# Fitting a minibinder to a charged and aromatic endonuclease surface

A surface that mixes arginines and lysines with aromatic rings poses an awkward chemical problem. A binder has to cover nonpolar patches without stranding nearby charges or backbone groups away from water. That was the task for a 93-residue helical minibinder against an endonuclease from the Bacteroidota/Chlorobiota group.

Target sequence: MPYYVYITTNPGRSTLFIGMSDNLCEQLNEHYKNRGDRQTFPGRYYCYKLIYYETYKTAQKAIEREKELKKWSHKKKKTLIENENPQWEFINYL

Starting binder: HIVKKIKKLIDQAIDIFKIMKKAGDPKKSVPKSLKKFFDKLEELIAKASGDTAEILDKGINELEKIADNMKGSSRKIASDLINALQYFKSKLQ

The predicted pose of the binder on its target:
């Protein structure tokens, strides 16, 4: 049973959102549907484009990784993304 | 004073977390508070400087402790607010 730790961005690639989900496709659809929703970070900053993800077998490990990534500087997050996705291509799960 | 306003922003997040720990459905209990929090966050990002990073770090650490026991929708909302404060910190000069 996979748990995803993922990074989304806005179309202009200026803002990053770190999340965790057990159903990445549904989560990305929710971010897209909620774009402009001023009550959430990904809605307010239009972070609905997937650019990076990792999988974990347990929710606990995914939560621990999500907490770690959230503490990282923007530069460190960019390095992580660029190691696997150097051109910042949007990953089409939908 | 920008420091006082940032402390108030952190207090707003703490209040949201406490409500969520008590509520059966945080989506009904917190939506107005969430909008208010994000409106204030955007205002402060435009004004704050790097000398406020320590206050944000302390607030984020406190919020993470409160969030440790949260699950489901509350956990997602808590994570969202922590993301927002880390974003705020990343915008400091």
């Amino acid at each position: 049973m996979p748990y995803y730790v993922y990074i989304t961005t806005n179309p202009g690639r200026s803002t990053l959102f770190i999340g965790m989900s057990d159903n990445l496709c549904e989560q990305l659809n929710e971010h897209y549907k909620n774009r402009g929703d001023r009550q959430t970070f990904p809605g307010r900053y239009y972070c609905y484009k997937l650019i990076y993800y990792e999988t974990y077998k347990t929710a606990q490990k995914a939560i621990e990784r999500e907490k770690e990534l959230k503490k990282w500087s923007h530069k460190k997050k960019k390095t992580l993304i660029e190691n696997e996705n150097p051109q910042w291509e949007f990953i089409n799960y939908l | 004073h920008i420091v006082k306003k940032i402390k108030k922003l952190i207090d707003q997040a703490i209040d949201i977390f406490k409500i969520m720990k008590k509520a059966g459905d945080p989506k009904k209990s917190v939506p107005k508070s969430l909008k208010k929090f994000f409106d204030k966050l955007e205002e402060l990002i435009a004004k704050a400087s790097g000398d406020t990073a320590e206050i944000l770090d302390k607030g984020i650490n406190e919020l993470e402790k409160i969030a440790d026991n949260m699950k489901g929708s509350s956990r997602k909302i808590a994570s969202d607010l922590i993301n927002a404060l880390q974003y705020f910190k990343s915008k400091l000069q």

The structures and affinity outcomes here were all predicted, with no binding measurements behind them. Each candidate was built from, and compared with, the best design so far, called the reference. Substitutions always refer to the binder.

## Helices 2 and 4 along the target's R38–Y45 stretch

The first candidate combined P31K, L41W and D80E, and was expected to reduce affinity sharply. Binder D80 had rested against target T40 and F41 and hydrogen-bonded to the F41 backbone, while binder P31 and L41 only grazed the target. The candidate could not be placed reliably, so its contacts were unknown. A longer acid may have overshot that backbone, though the bulky tryptophan was another suspect.

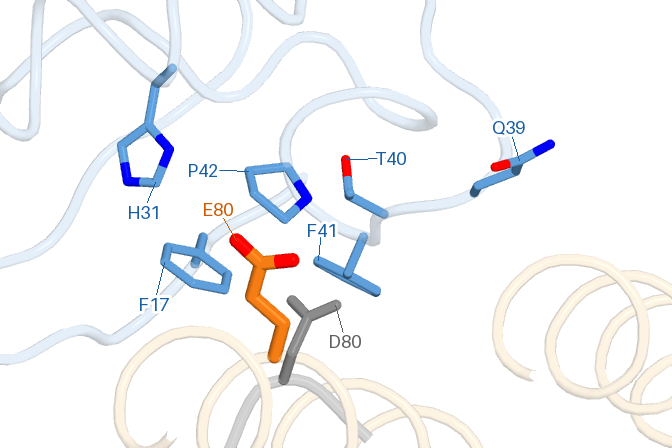
D80E near target T40 and F41, with the old side chain gray, the new one orange and target residues blue. In every panel, a dashed line is a polar contact in that particular model; the text counts only contacts that most of the models share.

F38L with D39R also had a strongly negative predicted effect. Binder F38 had nestled against target Q39, T40, F41 and R44, and binder D39 had formed salt bridges with target R38 and R44. No dependable pose emerged. Shrinking the ring and setting a positive charge opposite arginines could each have hurt.

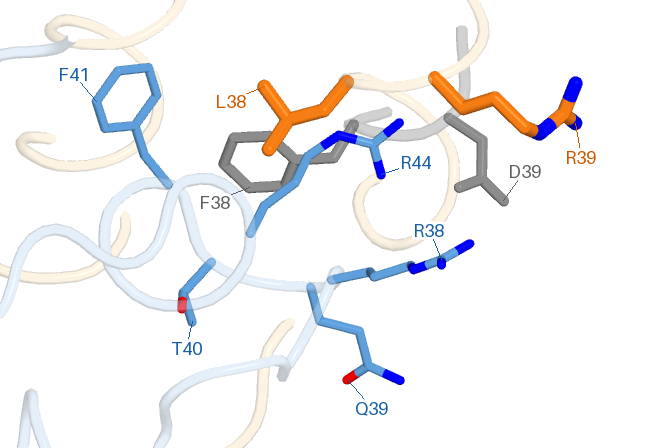
F38L and D39R beside target R38, Q39, T40, F41 and R44.

For N83A with F88Q, the prediction was a large loss of affinity. Binder N83 had touched target F17 and K70 and hydrogen-bonded to the backbone of I18, a bond alanine's side chain cannot make. Binder F88 had no lasting target contact, but may have supported the fold. The binding mode was left uncertain.

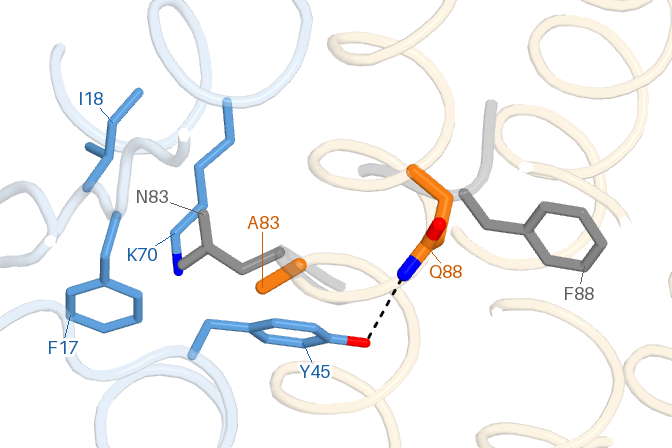
N83A and F88Q with target F17, I18, Y45 and K70.

## The target's I63–K71 helix and the arginines across the site

D39E, S79G and I82R together were expected to weaken binding greatly. The reference had used D39 against the target arginines and S79 to hydrogen-bond with target E66 and K70, while its I82 brushed K70. No trustworthy complex was obtained. Glycine removed a hydroxyl, and the new arginine may have been repelled by the target lysine.

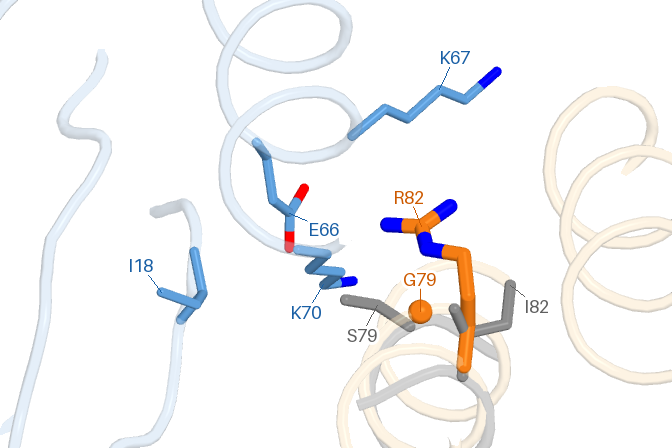
S79G and I82R near target E66 and K70, with the variant laid onto the earlier design's pose.

Pairing F38L with R75Q gave a strongly negative prediction. Besides losing the F38 ring, the binder gave up R75, which had lain against target I63 and paired with E66. Neutral glutamine cannot form that salt bridge, but without a credible pose the harm could not be assigned to either side.

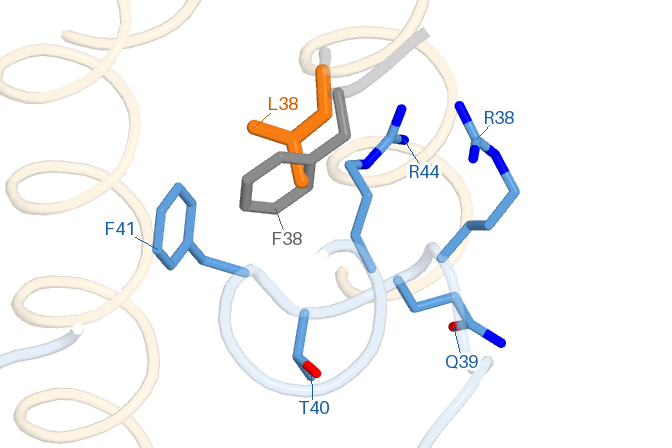
F38L among target Q39, T40, F41 and R44.

The next candidate, E42P with S79H, was expected to lower affinity steeply. Binder E42 had formed salt bridges with target R38 and R44. Proline removed that charge and probably disturbed helix 2, while histidine may have been too large for the serine's place by target E66 and K70. No pose was convincing enough to test these ideas.

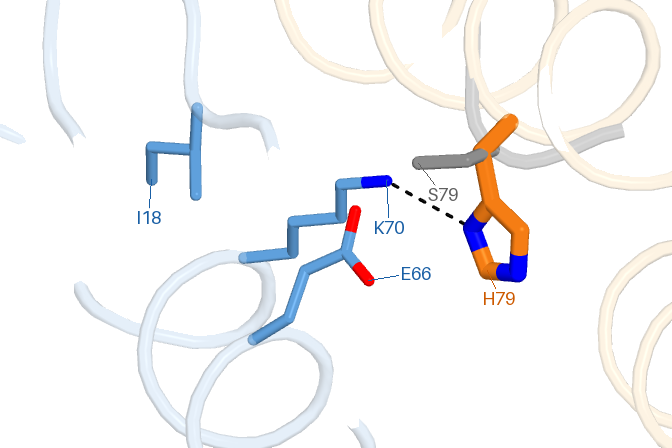
S79H next to target I18, E66 and K70.

## The aromatic patch at target F17, F41 and Y45

The predicted effect of Q86S with Y87L was strongly negative. Binder Q86 had leaned on target K70, and binder Y87 had covered target T15, F41 and Y45. The arrangement of the new complex remained unresolved. Serine has little reach, and leucine lacks the flat face that can suit aromatic neighbours.

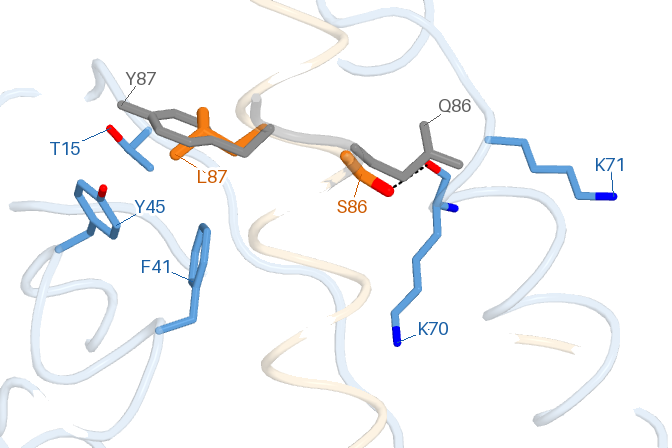
Q86S and Y87L with target T15, F41, Y45 and K70.

E42D, N83Q and Y87H together were expected to enhance affinity. Binder D42 kept the salt bridge to target R44, lost the one to R38, and now touched and hydrogen-bonded to Y45. Binder Q83 preserved the bond to the target I18 backbone while extending its packing to I18 and F41, and H87 retained the tyrosine's partners.

Elsewhere, binder F38 reached target Y45 and binder Q86 bonded to the K70 backbone, although binder S79 lost its hydrogen bonds. A closer fit around the aromatic patch plausibly outweighed the losses, but no single substitution could be credited. This candidate became the reference.

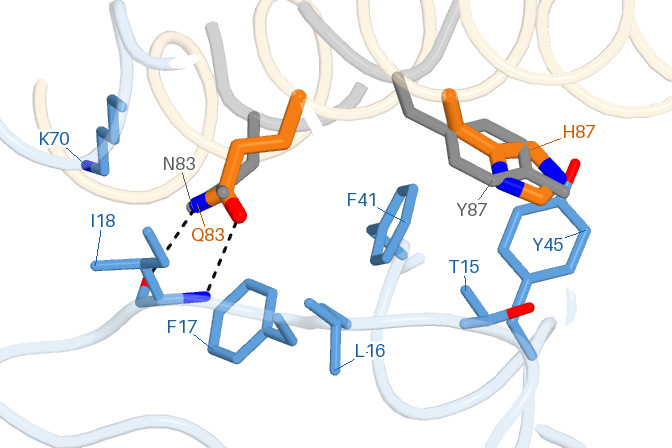
N83Q and Y87H facing target F17, I18, F41 and Y45.

F38L with D68N was expected to cut affinity substantially. Binder L38 still met target T40 and R44, but lacked the ring's contacts with Q39, F41 and Y45. Binder D80 also lost its hold on target F41, and binder L34 left Q39, despite new contacts from binder K35 and D42. Binder D68 had only skimmed target K67, and N68 made no lasting contact, so the smaller side chain at 38 seemed the likelier cause.

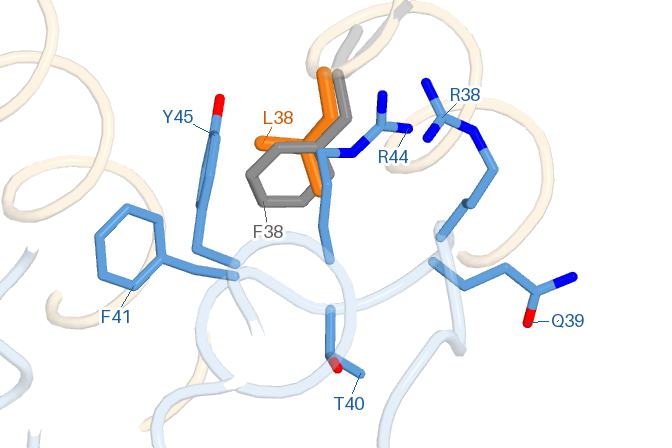
F38L against target Q39, T40, F41, R44 and Y45.

A large negative effect was predicted for F38M with D80L. Both original residues had contacted target F41, and the candidate yielded no reliable pose. Methionine is nonpolar but lacks a rigid aromatic face, and leucine could not replace the aspartate's hydrogen bond to the F41 backbone.

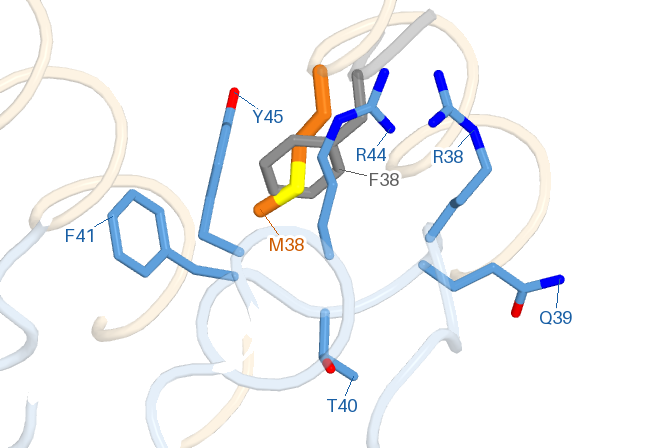
F38M beside target T40, F41, R44 and Y45.

With D15K and A84G, the predicted effect was positive, and both were carried into a new reference. Binder position 15, on helix 1, had no persistent target contact before or after. Binder A84 had sat against target F41, whereas glycine scarcely reached it. These contacts did not explain the gain.

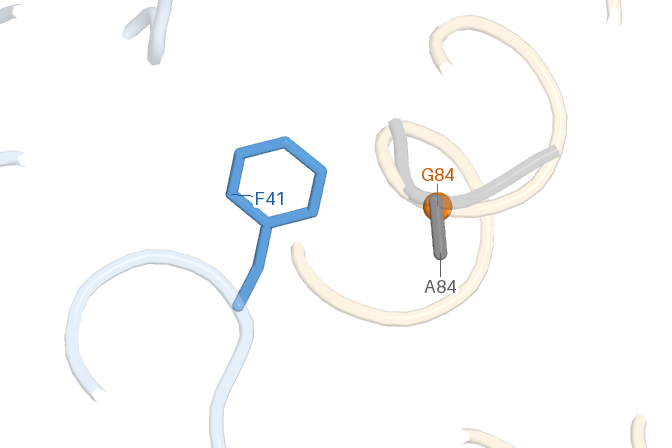
A84G opposite target F41.

## The target's R38, R44 and E66, and the strand at I18

L34Y, D39A and R75L were together expected to reduce affinity severely. Binder L34 had touched target Q39, while binder D39 and R75 had made salt bridges with the target arginines and E66, respectively. The complex could not be modelled with confidence. Removing charge pairing on both helices was a plausible cause, though tyrosine may also have crowded Q39.

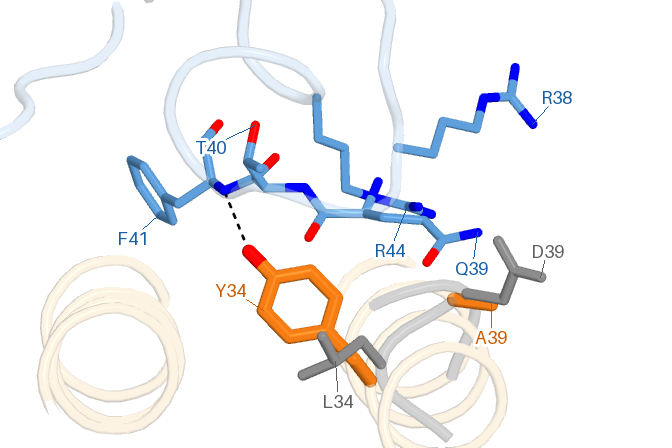
L34Y and D39A near target R38, Q39 and R44.

For F38W with Q83R, the prediction was again strongly negative, with no well-defined pose. Tryptophan may have been too broad for the space that binder F38 filled along target Q39 to Y45. Arginine replaced the amide that had bonded to the target I18 backbone, and may have brought positive charge too near target K70.

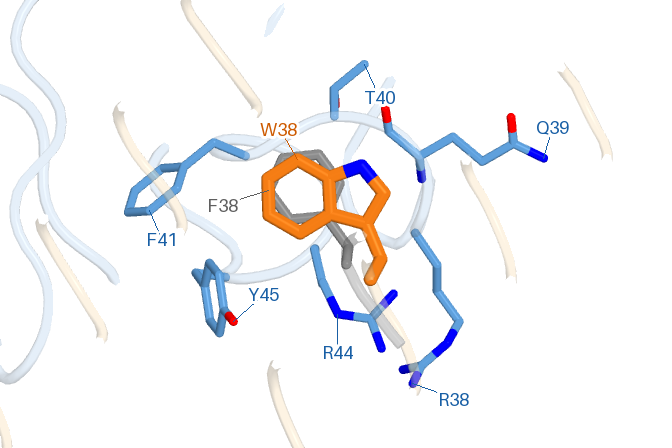
F38W with target Q39, T40, F41, R44 and Y45.

The combination of P31Y, D39S and D42N was expected to diminish affinity greatly. Binder Y31 made fuller contact with target Q39 than proline had, but S39 barely reached R44, and binder Q83 slipped off target F41. Binder N42 kept the hydrogen bond to target Y45 without the salt bridge to R44. Neutral polar groups were apparently poor replacements for acids facing arginines.

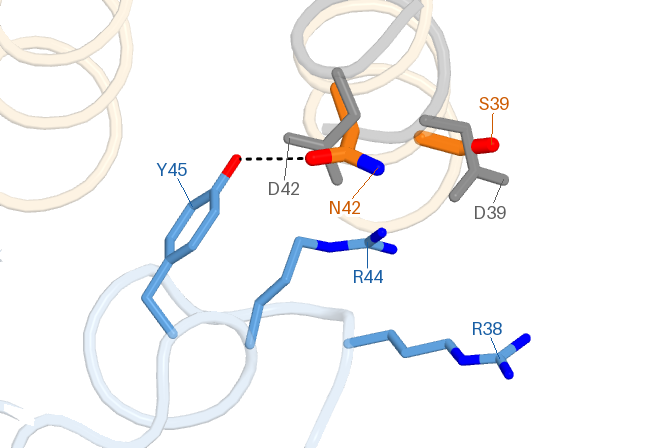
D39S and D42N opposite target R38, R44 and Y45.

R75Q with Q83M had a large negative predicted effect. Binder Q75 made no stable contact where arginine had paired with target E66. Binder M83 still lay against target F17, F41 and K70, but lost I18 and its backbone hydrogen bond. Binder D39 also let go of target R38. The losses suggested that nonpolar bulk did not make up for polar pairing.

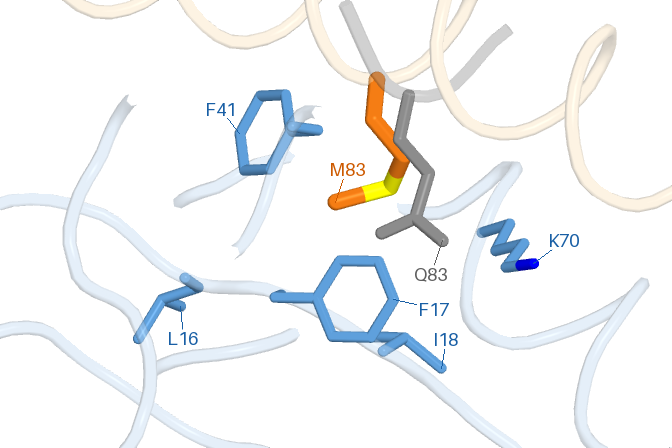
Q83M beside target F17, I18, F41 and K70.

D68L with R75K was expected to reduce affinity. In this reference binder D68 had formed a salt bridge with target K67, which leucine merely brushed. Binder K75 kept its positive charge but lost the bridge to target E66 and only grazed I63. Arginine's longer reach and broader charged tip may therefore have mattered, although D68L could equally have caused the decline.

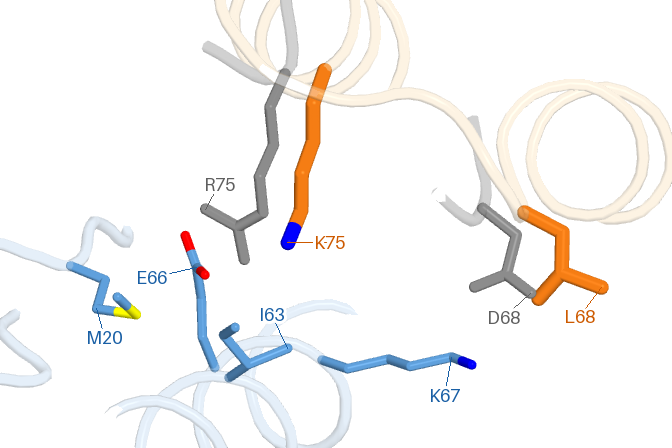
D68L and R75K near target I63, E66 and K67.

## The target's Q39 loop and H74

The predicted effect of F38Y, D39E and L41R was strongly negative. Binder Y38 retained only target Q39 among the phenylalanine's partners, and E39 lost the salt bridges despite keeping its charge. Binder R41, replacing a leucine that had skimmed target Y45, bonded to the R38 backbone but sat near the like charge of R44. Binder S79 regained target E66, while binder L34 left Q39 and D42 left Y45. Helix 2 seemed to have been unseated.

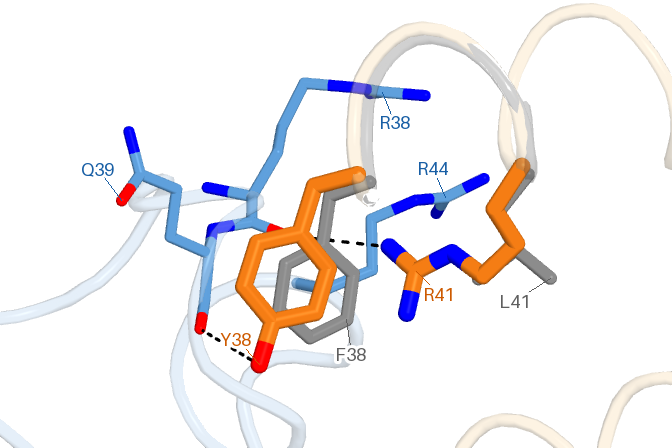
F38Y and L41R near target R38, Q39 and R44, with the old binder laid onto the new pose.

P31K with S90D was expected to enhance affinity, and became the reference. Binder K31 settled against target Q39 and D90 against target H74, where proline and serine had made only glancing contact. Better coverage at the edges may have offset the loss of binder Q86's bond to the target K70 backbone and the approach of binder R75 to that lysine's like charge. P31K had also appeared in the first candidate, suggesting that its companions were the trouble there.

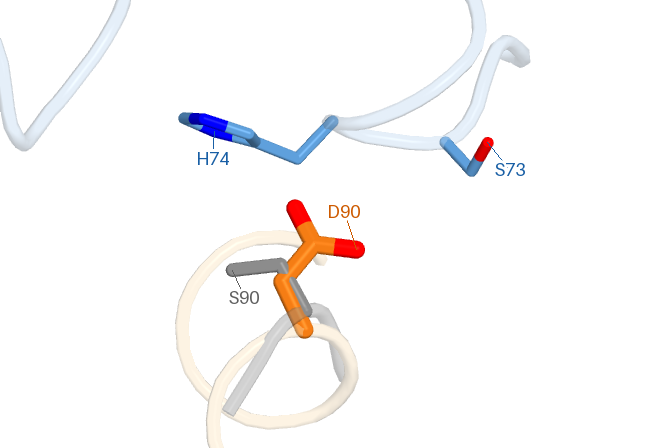
S90D beside target S73 and H74.

## The whole interface

That reference was the best design overall. It carried D15K, P31K, E42D, N83Q, A84G, Y87H and S90D, had a confidently modelled interface, and was expected to bind far more strongly than the starting design.

Final binder: HIVKKIKKLIDQAIKIFKIMKKAGDPKKSVKKSLKKFFDKLDELIAKASGDTAEILDKGINELEKIADNMKGSSRKIASDLIQGLQHFKDKLQ

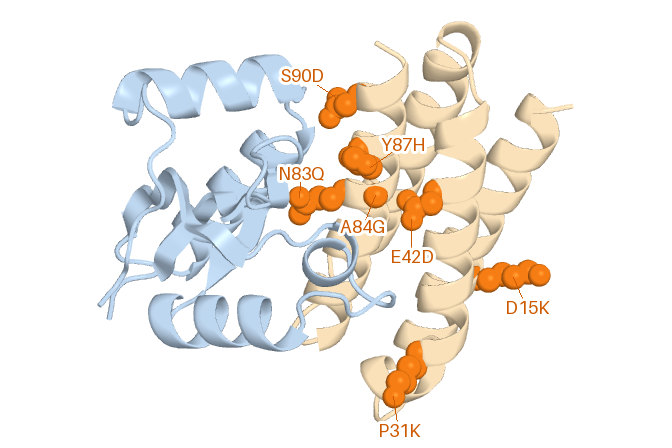
The final complex, with the target pale blue, the binder pale orange and side chains that differ from the start as orange spheres.

Because substitutions always came in groups, preferences at single positions remained inferences. On binder helix 2, the predictions favored phenylalanine at 38 against target Q39, T40, F41 and R44, with aspartates at 39 and 42 facing the target's arginines and Y45. On helix 4, they favored aspartate at 80 and glutamine at 83 to bond with the backbones of target F41 and I18, and a ring such as histidine at 87 against F41 and Y45.

Around this centre, the favored binder paired R75 with target E66 and D68 with K67, kept a small serine at 79 by K70, and extended K31 to Q39 and D90 to H74. The predictions argued against replacing the phenylalanine at 38, neutralizing the paired charges, giving up the backbone hydrogen bonds, or pointing new arginines at the target's positive residues. Even swaps that preserved charge, such as D39E, D80E and R75K, appeared only in candidates predicted to bind more weakly, so reach and shape seemed to matter alongside charge.